Our target is a protein from Chloroflexales that contains a co-chaperone DjlA N-terminal domain. The site lies near its C-terminal end, on a helical surface flanked by loops.

Here is the target sequence: MAKHPLVMALAKVIIAAAWADGELSLDEVNDLKRLLAELGQTGGQFALTADDWAELEIYLYSPVEAAERARLIADLRDLIITPGQQQLVLQAIERLLIADRVLTPVEREVAQEIQRALTQDSQSLLFQIGRAFRLALGIRAGGPNREDLLPEFMRNRIYYALQIRLGQHIDEFGLDRDELHVLTLAGGLLARVAYVDKQVTPAEHDRIVAILKEWWQLDDTQAALVAEVALDESAASLDFFRLTKAFADATTVERRQRFLDALFAVALADGELSGAESAEISRITAAINLPHDSFVAARLRLPRQPGKRL

And here is the starting design, a 64-residue minibinder: SRPKTLGENLAELFDRLYDIKEAGGTEEEAEAVAEEIASRRVGRERDEIRRSAELIIEEFFRNR

The two are predicted to dock like this:
């Protein structure tokens, strides 16, 4: 639940406008985050919480299309009660979206769409009746609300990314929702071990795919997709503590102990365990609440390849 | 130039104890290597290296 609903709704509309041409660079994301932090402080009383930022980050993560943008604009409009609020919102849009940026024709058109929608007479009797009706029945304009996926986004970025990519085709995995979460979290941990040396070898990639196929009975295409998404999210600085906590919460101790075998299998894909890979697996072991003995036992269960390193 | 992390020391520990085992070495030789590596760290990390060595030595030299 947001503590500052007008500020949050405004922030979401600003993010939606920034997506107007379907692109949002890393520099633009960082600039927007700085400006949105200032917007939260403009009320003079509260900084945005971690939950507030997570709610905004789901909109920064992937493009906001026209139907969803229209819904966000309507939600913002419904929160504007007074002419003073209207002026504040329009001034913030002018400052944050228009004044500090060189706008493309598409971005300018979207900015005008927002300004027009927010300057309509919100006090007309017909508008007030429609607003009261929508609020009473919980009716929202537009299509699916991405915030319905916020728990998944917070818990498991990899599952969220997979779900967006596949839509209904994710059902073809033949796994229930809880198991899909374990699959994608496991994929993330495997990817972290492979990525620890900042490059993933073909042997490591193929070993991840093979593990996903064997442990979740996936076909080649399914396992390769999960591996691809997991590796992409690891390259984008996937949060270690969120990933390990989510995996531990979703699995039994026995399952986590067996999973250490998979982590070592990826690290040994080239026949040798590097110090960096050993360090990462040790960190993961502790972070998923396993005793150190589990790490050593898992290492001992894996055969050393003949003729390798002496 | 930087000190080895716990994970790096554990990887080295395993490899050196495995080499002693394959060469027909003794438990005493393995214990000496284990203490050499453990001495690089202090406190909890030293204890973890020693515990790891105990488990590896038991598997390599006492379960034959």
């Amino acid at each position: 639940m947001a503590k500052h609903p007008l500020v949050m709704a405004l922030a979401k509309v600003i993010i939606a406008a920034a997506w107007a041409d379907g692109e949002l660079s890393l520099d633009e994301v960082n600039d927007l985050k700085r400006l949105l932090a200032e917007l939260g402080q403009t009320g003079g009383q509260f900084a945005l919480t971690a939950d507030d930022w997570a709610e905004l980050e789901i909109y920064l993560y992937s493009p906001v299309e026209a139907a969803e943008r229209a819904r966000l604009i309507a939600d913002l409009r419904d929160l504007i009660i007074t002419p003073g609020q209207q002026q504040l919102v329009l001034q913030a849009i002018e400052r944050l979206l228009i004044a500090d940026r060189v706008l493309t024709p598409v971005e300018r058109e979207v900015a005008q769409e927002i300004q027009r929608a927010l300057t309509q007479d919100s006090q007309s009797l017909l508008f007030q009746i429609g607003r009261a009706f929508r609020l009473a029945l919980g009716i929202r304009a537009g299509g699916p609300n991405r915030e319905d996926l916020l728990p998944e986004f917070m818990r498991n970025r990899i599952y969220y990314a997979l779900q967006i990519r596949l839509g209904q085709h994710i059902d073809e995995f033949g796994l229930d929702r809880d198991e899909l979460h374990v699959l994608t979290l496991a994929g993330g941990l495997l990817a972290r071990v492979a990525y620890v040396d900042k490059q993933v070898t073909p042997a490591e990639h193929d070993r991840i795919v093979a593990i996903l196929k064997e442990w979740w009975q996936l076909d080649d295409t399914q396992a390769a997709l999960v591996a691809e998404v997991a590796l992409d999210e690891s390259a984008a600085s996937l949060d270690f503590f969120r990933l390990t906590k989510a995996f531990a919460d979703a699995t039994t101790v026995e399952r986590r102990q067996r999973f250490l075998d998979a982590l070592f299998a990826v690290a040994l894909a080239d026949g040798e365990l590097s110090g960096a890979e050993s360090a990462e697996i040790s960190r993961i072991t502790a972070a998923i609440n396993l005793p150190h003995d589990s790490f050593v036992a898992a290492r001992l269960r894996l055969p050393r390849q003949p003729g390798k390193r002496l | 130039s930087r000190p080895k992390t716990l994970g790096e020391n554990l990887a080295e520990l395993f490899d050196r104890l495995y080499d002693i085992k394959e060469a027909g070495g003794t438990e005493e030789e393995a214990e000496a290597v284990a203490e050499e590596i453990a001495s690089r760290r202090v406190g909890r990390e030293r204890d973890e290296i020693r515990r790891s060595a105990e488990l590896i030595i038991e598997e390599f030299f006492r379960n034959r």

Every structure here is modelled, so each effect on binding is a prediction rather than a measurement.

The binder meets the target with its first and third helices. The first runs from target Gly275 and Ser278, past Arg299 and Leu300, to Arg304 in a loop. The third faces target His292, Asp293, Val296 and Leu300. Every change is made to the binder, and each design is compared with its parent, the best design so far.

We begin with Glu8→His/Tyr18→Leu/Ser52→Asn, and predicted binding is greatly reduced. In the parent, binder Glu8 rests against target Gly275, Tyr18 lies against target Arg304, and Ser52 hydrogen-bonds to target His292. The variant has no reliable bound arrangement, so we cannot say which change does the damage.

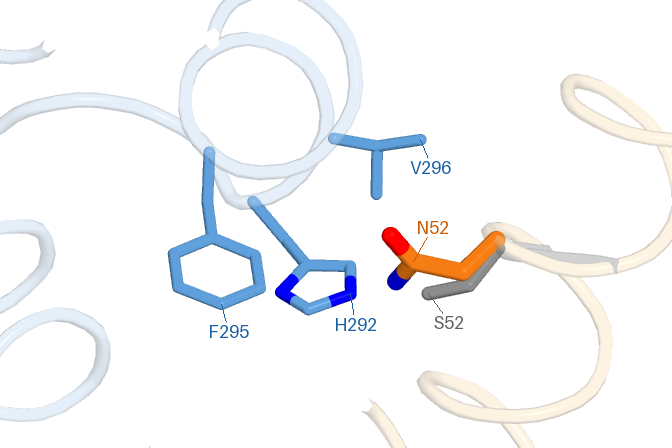
Ser52→Asn overlaid on the parent's pose near target His292, Phe295 and Val296, with the old side chain gray, the new one orange and target residues blue. Throughout, dashed lines are the polar contacts of just the one model drawn; only those that persist from model to model count as bonds in the text.

With Phe14→Tyr alone, predicted binding is reduced. The parent's phenylalanine, on the first helix, sits against target Arg299 and Leu300. Tyrosine adds only a hydroxyl, which may be costly to bury against those carbon-rich side chains, though the variant's placement is too uncertain to confirm that.

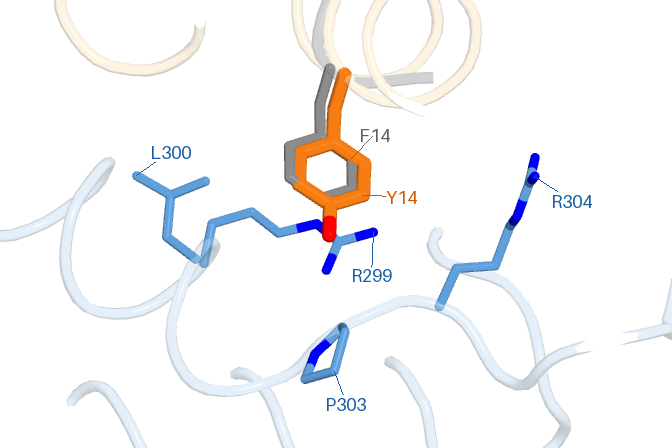
Phe14→Tyr beside target Arg299, Leu300, Pro303 and Arg304.

Gly7→Leu/Leu10→Ile/Leu55→Trp sharply reduces predicted binding. Originally, the backbone of binder Gly7 hydrogen-bonds to target Ser278, Leu10 meets target His292 and Phe295, and Leu55 meets target Asp293 and Val296. Two positions grow and another changes its branching, so crowding is plausible, but there is no dependable model of the complex to inspect.

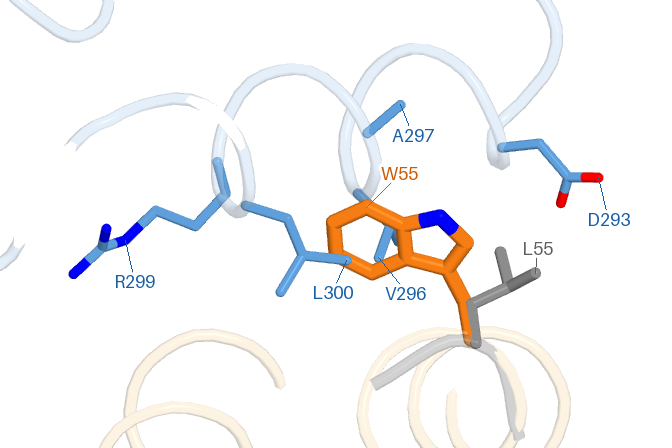
Leu55→Trp superimposed on the parent's pose, with target Asp293, Val296, Arg299 and Leu300.

For Glu8→Gln/Tyr18→Trp/Leu55→Trp, predicted binding is again much reduced. This removes a charge beside target Gly275 and enlarges the side chains facing target Arg304 and Val296. The binder cannot be placed with confidence, and the result judges the combination without telling us about any one member.

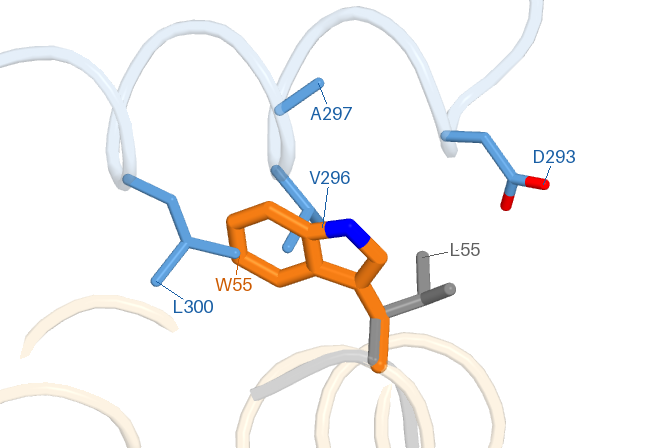
Leu55→Trp laid onto the parent's pose near target Asp293, Val296, Ala297 and Leu300.

Next comes Gly7→Ser/Tyr18→Glu/Glu59→Tyr, with strongly reduced predicted binding. In the parent these positions touch target Ser278, Arg304 and Leu300, respectively. You might expect a glutamate to pair with that arginine, but no convincing complex emerges. Losing the aromatic ring could outweigh the added charge, or the other changes could be responsible.

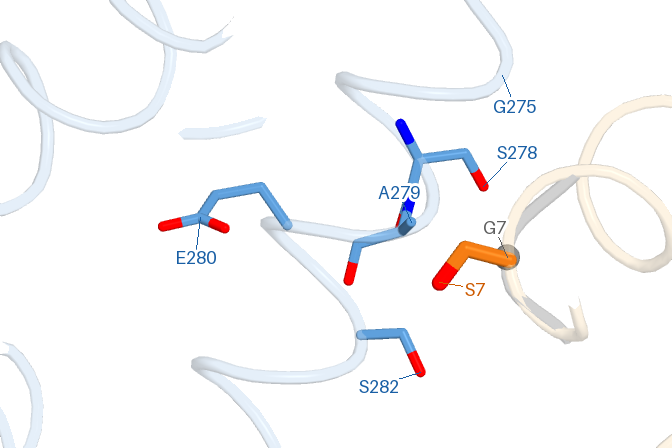
Gly7→Ser overlaid on the parent's pose, facing target Gly275, Ser278, Ala279 and Ser282.

Gly7→Ser/Ala11→Val/Leu55→Arg also reduces predicted binding by a wide margin. Binder Ala11 only grazes target Leu273 and Ser278, one helical turn from Gly7 and its backbone bond. Both small residues gain bulk, while a charged side chain replaces the leucine against target Val296. Any of these could disturb the fit, and the new contacts remain unresolved.

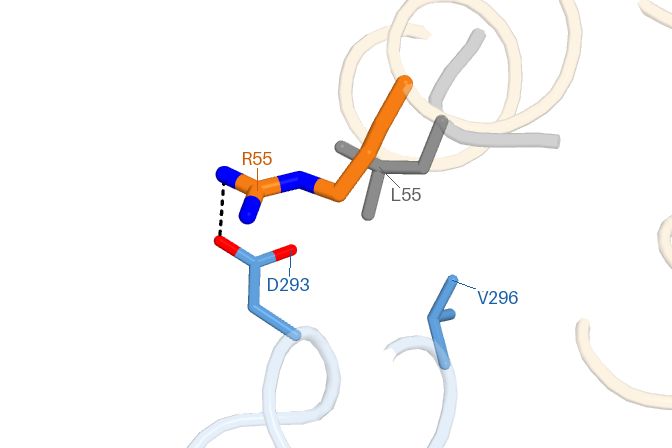
Leu55→Arg with target Asp293 and Val296.

When the changes are Ala11→Gly/Tyr18→His/Glu48→Ser, predicted binding is heavily reduced. The parent's Ala11 makes little contact, and its Glu48 only brushes target His292. Glycine tends to destabilize a helix, and histidine offers target Arg304 a smaller ring than tyrosine does. Without a trustworthy pose, both explanations are conjecture.

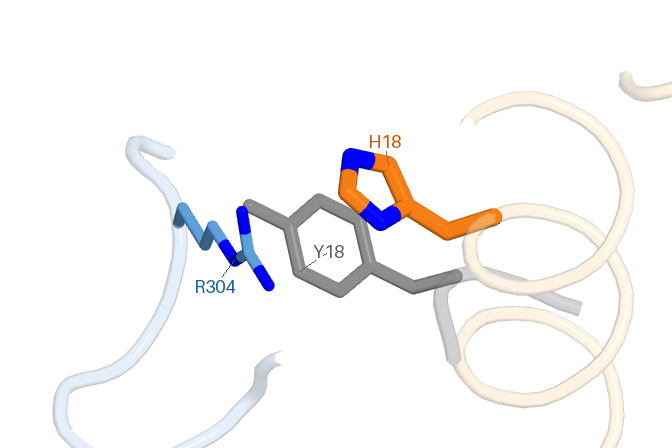
Tyr18→His next to target Arg304.

Now take the single change Ile56→Ala: predicted binding is greatly reduced. This third-helix isoleucine makes only glancing contact with target Val296 and Leu300, so its contacts hardly explain why the variant lacks a clear binding mode. It may support the binder's own helix packing.

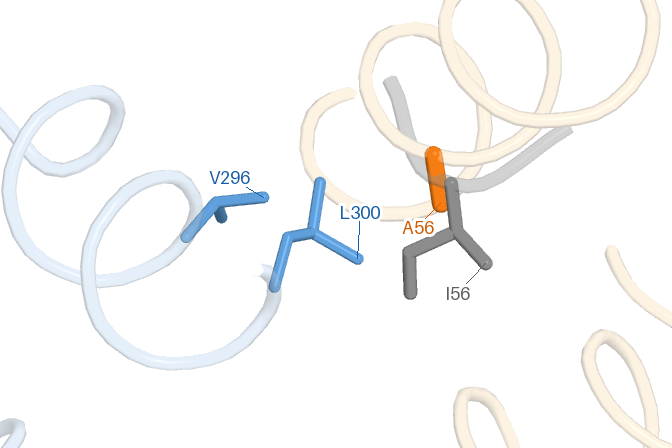
Ile56→Ala opposite target Val296 and Leu300.

With Tyr18→Trp on its own, predicted binding is greatly improved. Where tyrosine lies against target Arg304 alone, tryptophan also reaches Arg299 and Leu300. Nearby, binder Phe14 gains contact with target Val296, and binder Glu22 forms a salt bridge to Arg304. The broad indole ring suits both flat arginine groups and leucine, and it probably helps seat this end of the first helix.

This design becomes the parent. The same tryptophan appeared earlier alongside Gln8 and Trp55, so one or both of those companions evidently masked its benefit.

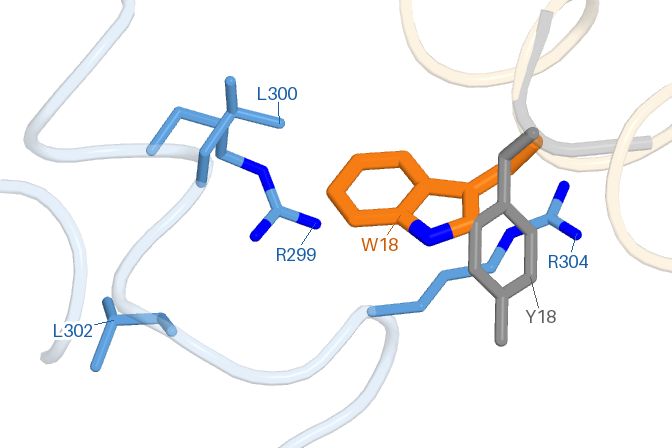
Tyr18→Trp among target Arg299, Leu300, Leu302 and Arg304.

On this parent, Leu55→Met sharply reduces predicted binding. Methionine still touches target Asp293 and Val296, and binder Arg51 adds packing against Asp293. The losses appear on the binder's first helix: Phe14 leaves target Val296, Trp18 leaves target Arg299, and Asp15 loses a backbone hydrogen bond with target Arg304. Branched leucine may set the spacing of the interface better than a longer, more flexible chain does.

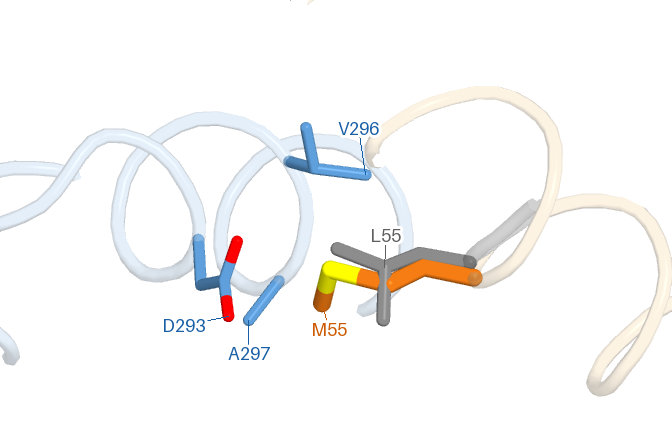
Leu55→Met against target Asp293, Val296 and Ala297.

Ala11→Asn/Trp18→Tyr/Phe60→Tyr leaves predicted binding essentially unchanged. Where alanine scarcely made contact, binder Asn11 hydrogen-bonds to target Ser278 and the backbone of Leu273 and Ser274. Position 18 retreats to target Arg304 alone, and Tyr60 keeps phenylalanine's contact with target Leu300. The backbone bonds involving binder Gly7 and Asp15 disappear, as does Glu8's contact with target Gly275. Asn11 or Tyr60 may compensate for the missing tryptophan, but the parent stays.

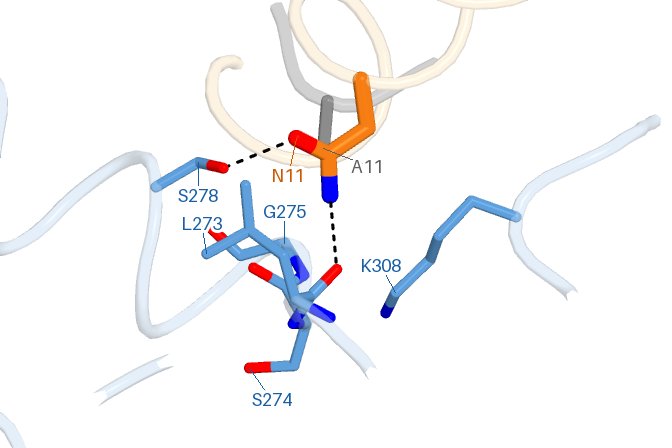
Ala11→Asn near target Leu273, Ser274, Gly275, Ser278 and Lys308.

For Gly7→Asn/Glu8→Asp/Ala11→Val, predicted binding is reduced. Binder Asn7 hydrogen-bonds to target Ser278 and touches Ala279, Val11 reaches target Leu273, and the shorter Asp8 nearly loses target Gly275. Binder Glu48 also gains a hydrogen bond to target His292. However, Trp18 trades target Arg299 and Leu300 for Pro303, and Phe14 loses target Val296. Extra bulk at one end of the helix may displace the aromatic residues farther along.

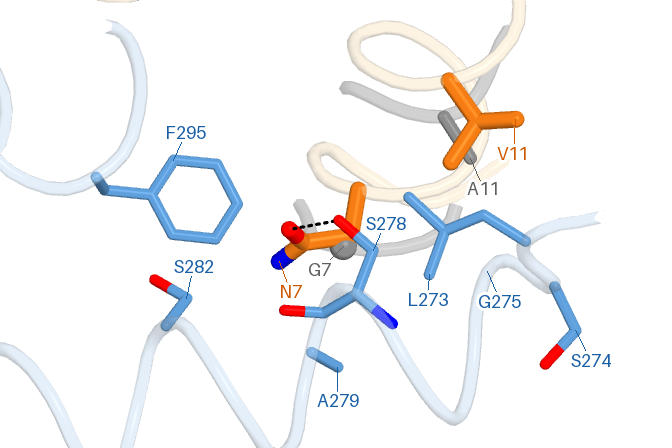
Gly7→Asn and Ala11→Val facing target Leu273, Gly275, Ser278 and Ala279.

Gly7→Thr/Phe14→Asp/Glu48→Thr gives far lower predicted binding, with no dependable pose. The parent's Phe14 covers target Val296, Arg299 and Leu300, and a small charged aspartate seems a poor substitute there, even beside an arginine. But the residues contacting target Ser278 and His292 change too, so the blame cannot be assigned.

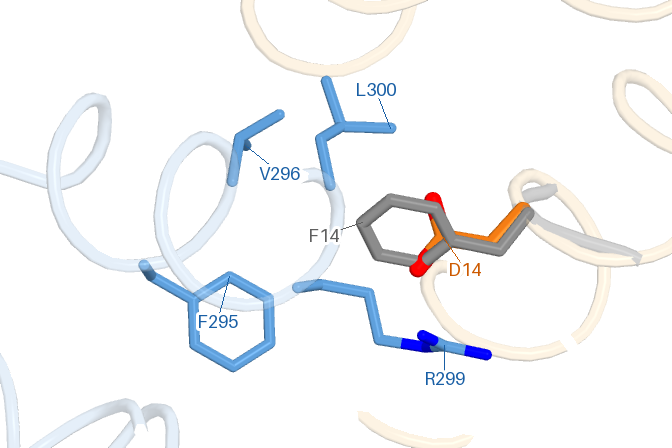
Phe14→Asp superimposed on the parent's pose, with target Phe295, Val296, Arg299 and Leu300.

With Trp18→Gln/Glu22→Gln/Arg51→Asn, predicted binding is strongly reduced. Neutral amides replace the indole and the charged partners of target Arg304 and Asp293. The complex can no longer be modelled reliably, plausibly because packing and salt bridges are removed together.

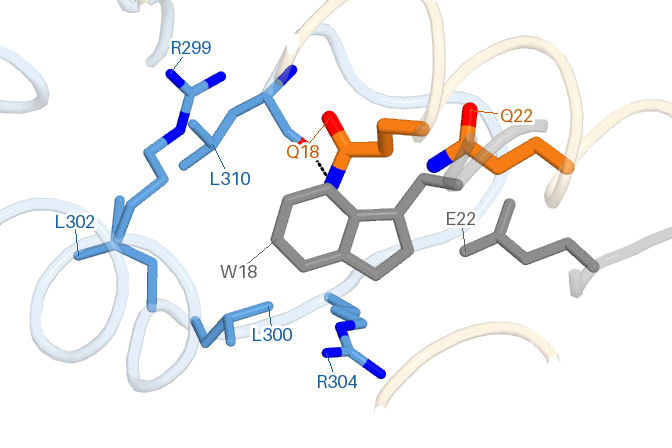
Trp18→Gln and Glu22→Gln around target Arg299, Leu300, Leu302 and Arg304.

What about Ala11→Asn by itself? Predicted binding is about unchanged. The asparagine again bonds to target Leu273, Ser274 and Ser278, while binder Glu48 bonds to target Ser282 and binder Arg51 meets target His292. In exchange, binder Gly7, Glu8 and Asp15 give up the same contacts as before. The gains and losses appear to cancel, and we keep the parent.

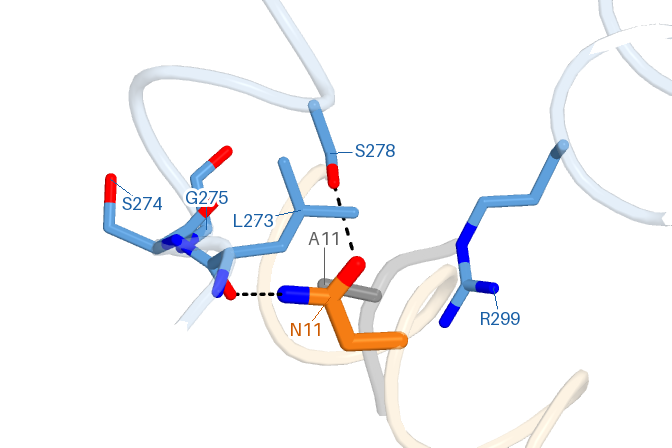
Ala11→Asn with target Leu273, Ser274, Gly275, Ser278 and Arg299.

Leu6→Tyr/Ala11→Asn/Glu48→Leu improves predicted binding. Binder Leu6 hardly reached target Ser282, whereas tyrosine hydrogen-bonds to it and lies against both it and Ala279. Leu48 keeps glutamate's packing against target His292 and adds a backbone hydrogen bond, and binder Arg51 also leans on that histidine. Asn11 brings its familiar exchange of contacts. Since asparagine alone is neutral, the gain probably involves Tyr6, Leu48 or their combination with it. All three changes are carried forward.

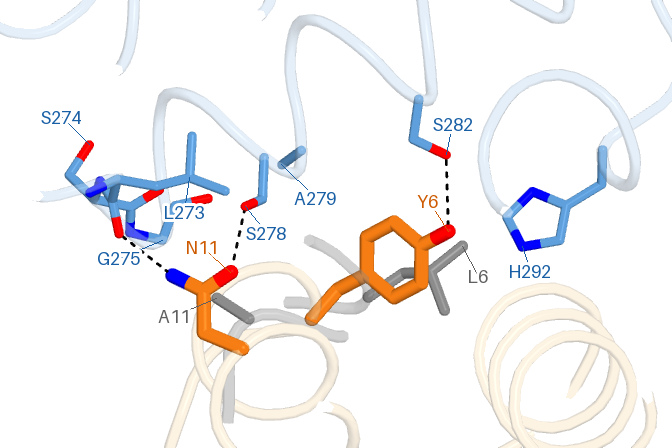
Ala11→Asn and Leu6→Tyr beside target Leu273, Ser274, Ser278, Ala279 and Ser282.

That design is the best of the series, carrying Leu6→Tyr/Ala11→Asn/Tyr18→Trp/Glu48→Leu. Its interface is modelled with confidence, and its predicted binding is greatly improved over the start.

Here is its sequence: SRPKTYGENLNELFDRLWDIKEAGGTEEEAEAVAEEIASRRVGRERDLIRRSAELIIEEFFRNR

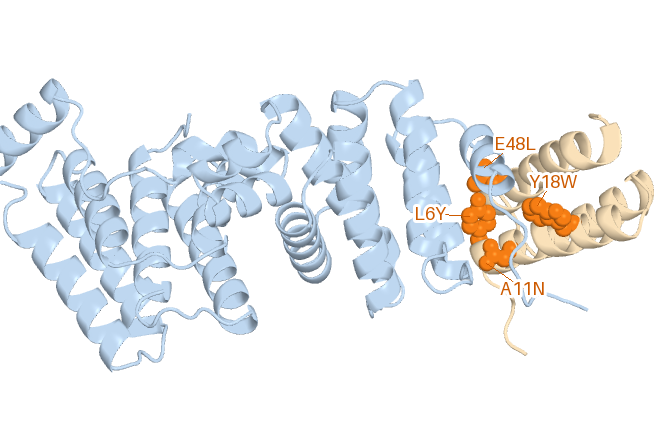
The whole final complex, with the target pale blue, the binder pale orange and side chains that differ from the start as orange spheres.

So what does this target want? On the binder's first helix, the predictions favor phenylalanine at 14, against target Val296, Arg299 and Leu300, and tryptophan at 18, against target Arg304. Tryptophan gives the clearest single gain, although its wider reach is not evident in the final model. Acidic binder residues at 19 and 22 pair with the same arginine, and Leu10 covers target Phe295.

On the third helix, they favor the branched hydrophobic residues Leu55 and Ile56 near target Val296. The best design also keeps Arg51 paired with target Asp293, Ser52 bonded to target His292, and Glu59 and Phe60 against target Leu300. Binder Tyr6, Asn11 and Leu48 are favored as a set, offering hydrogen bonds to the target's serine-rich stretch and packing against its His292.

The predictions argue against adding polarity at binder position 14, swapping leucine for methionine at 55, or shrinking 56. More tentatively, because those changes come only in combinations, they discourage enlarging Gly7, putting bulky or charged residues at 55, and removing the charges that face target Asp293 and Arg304.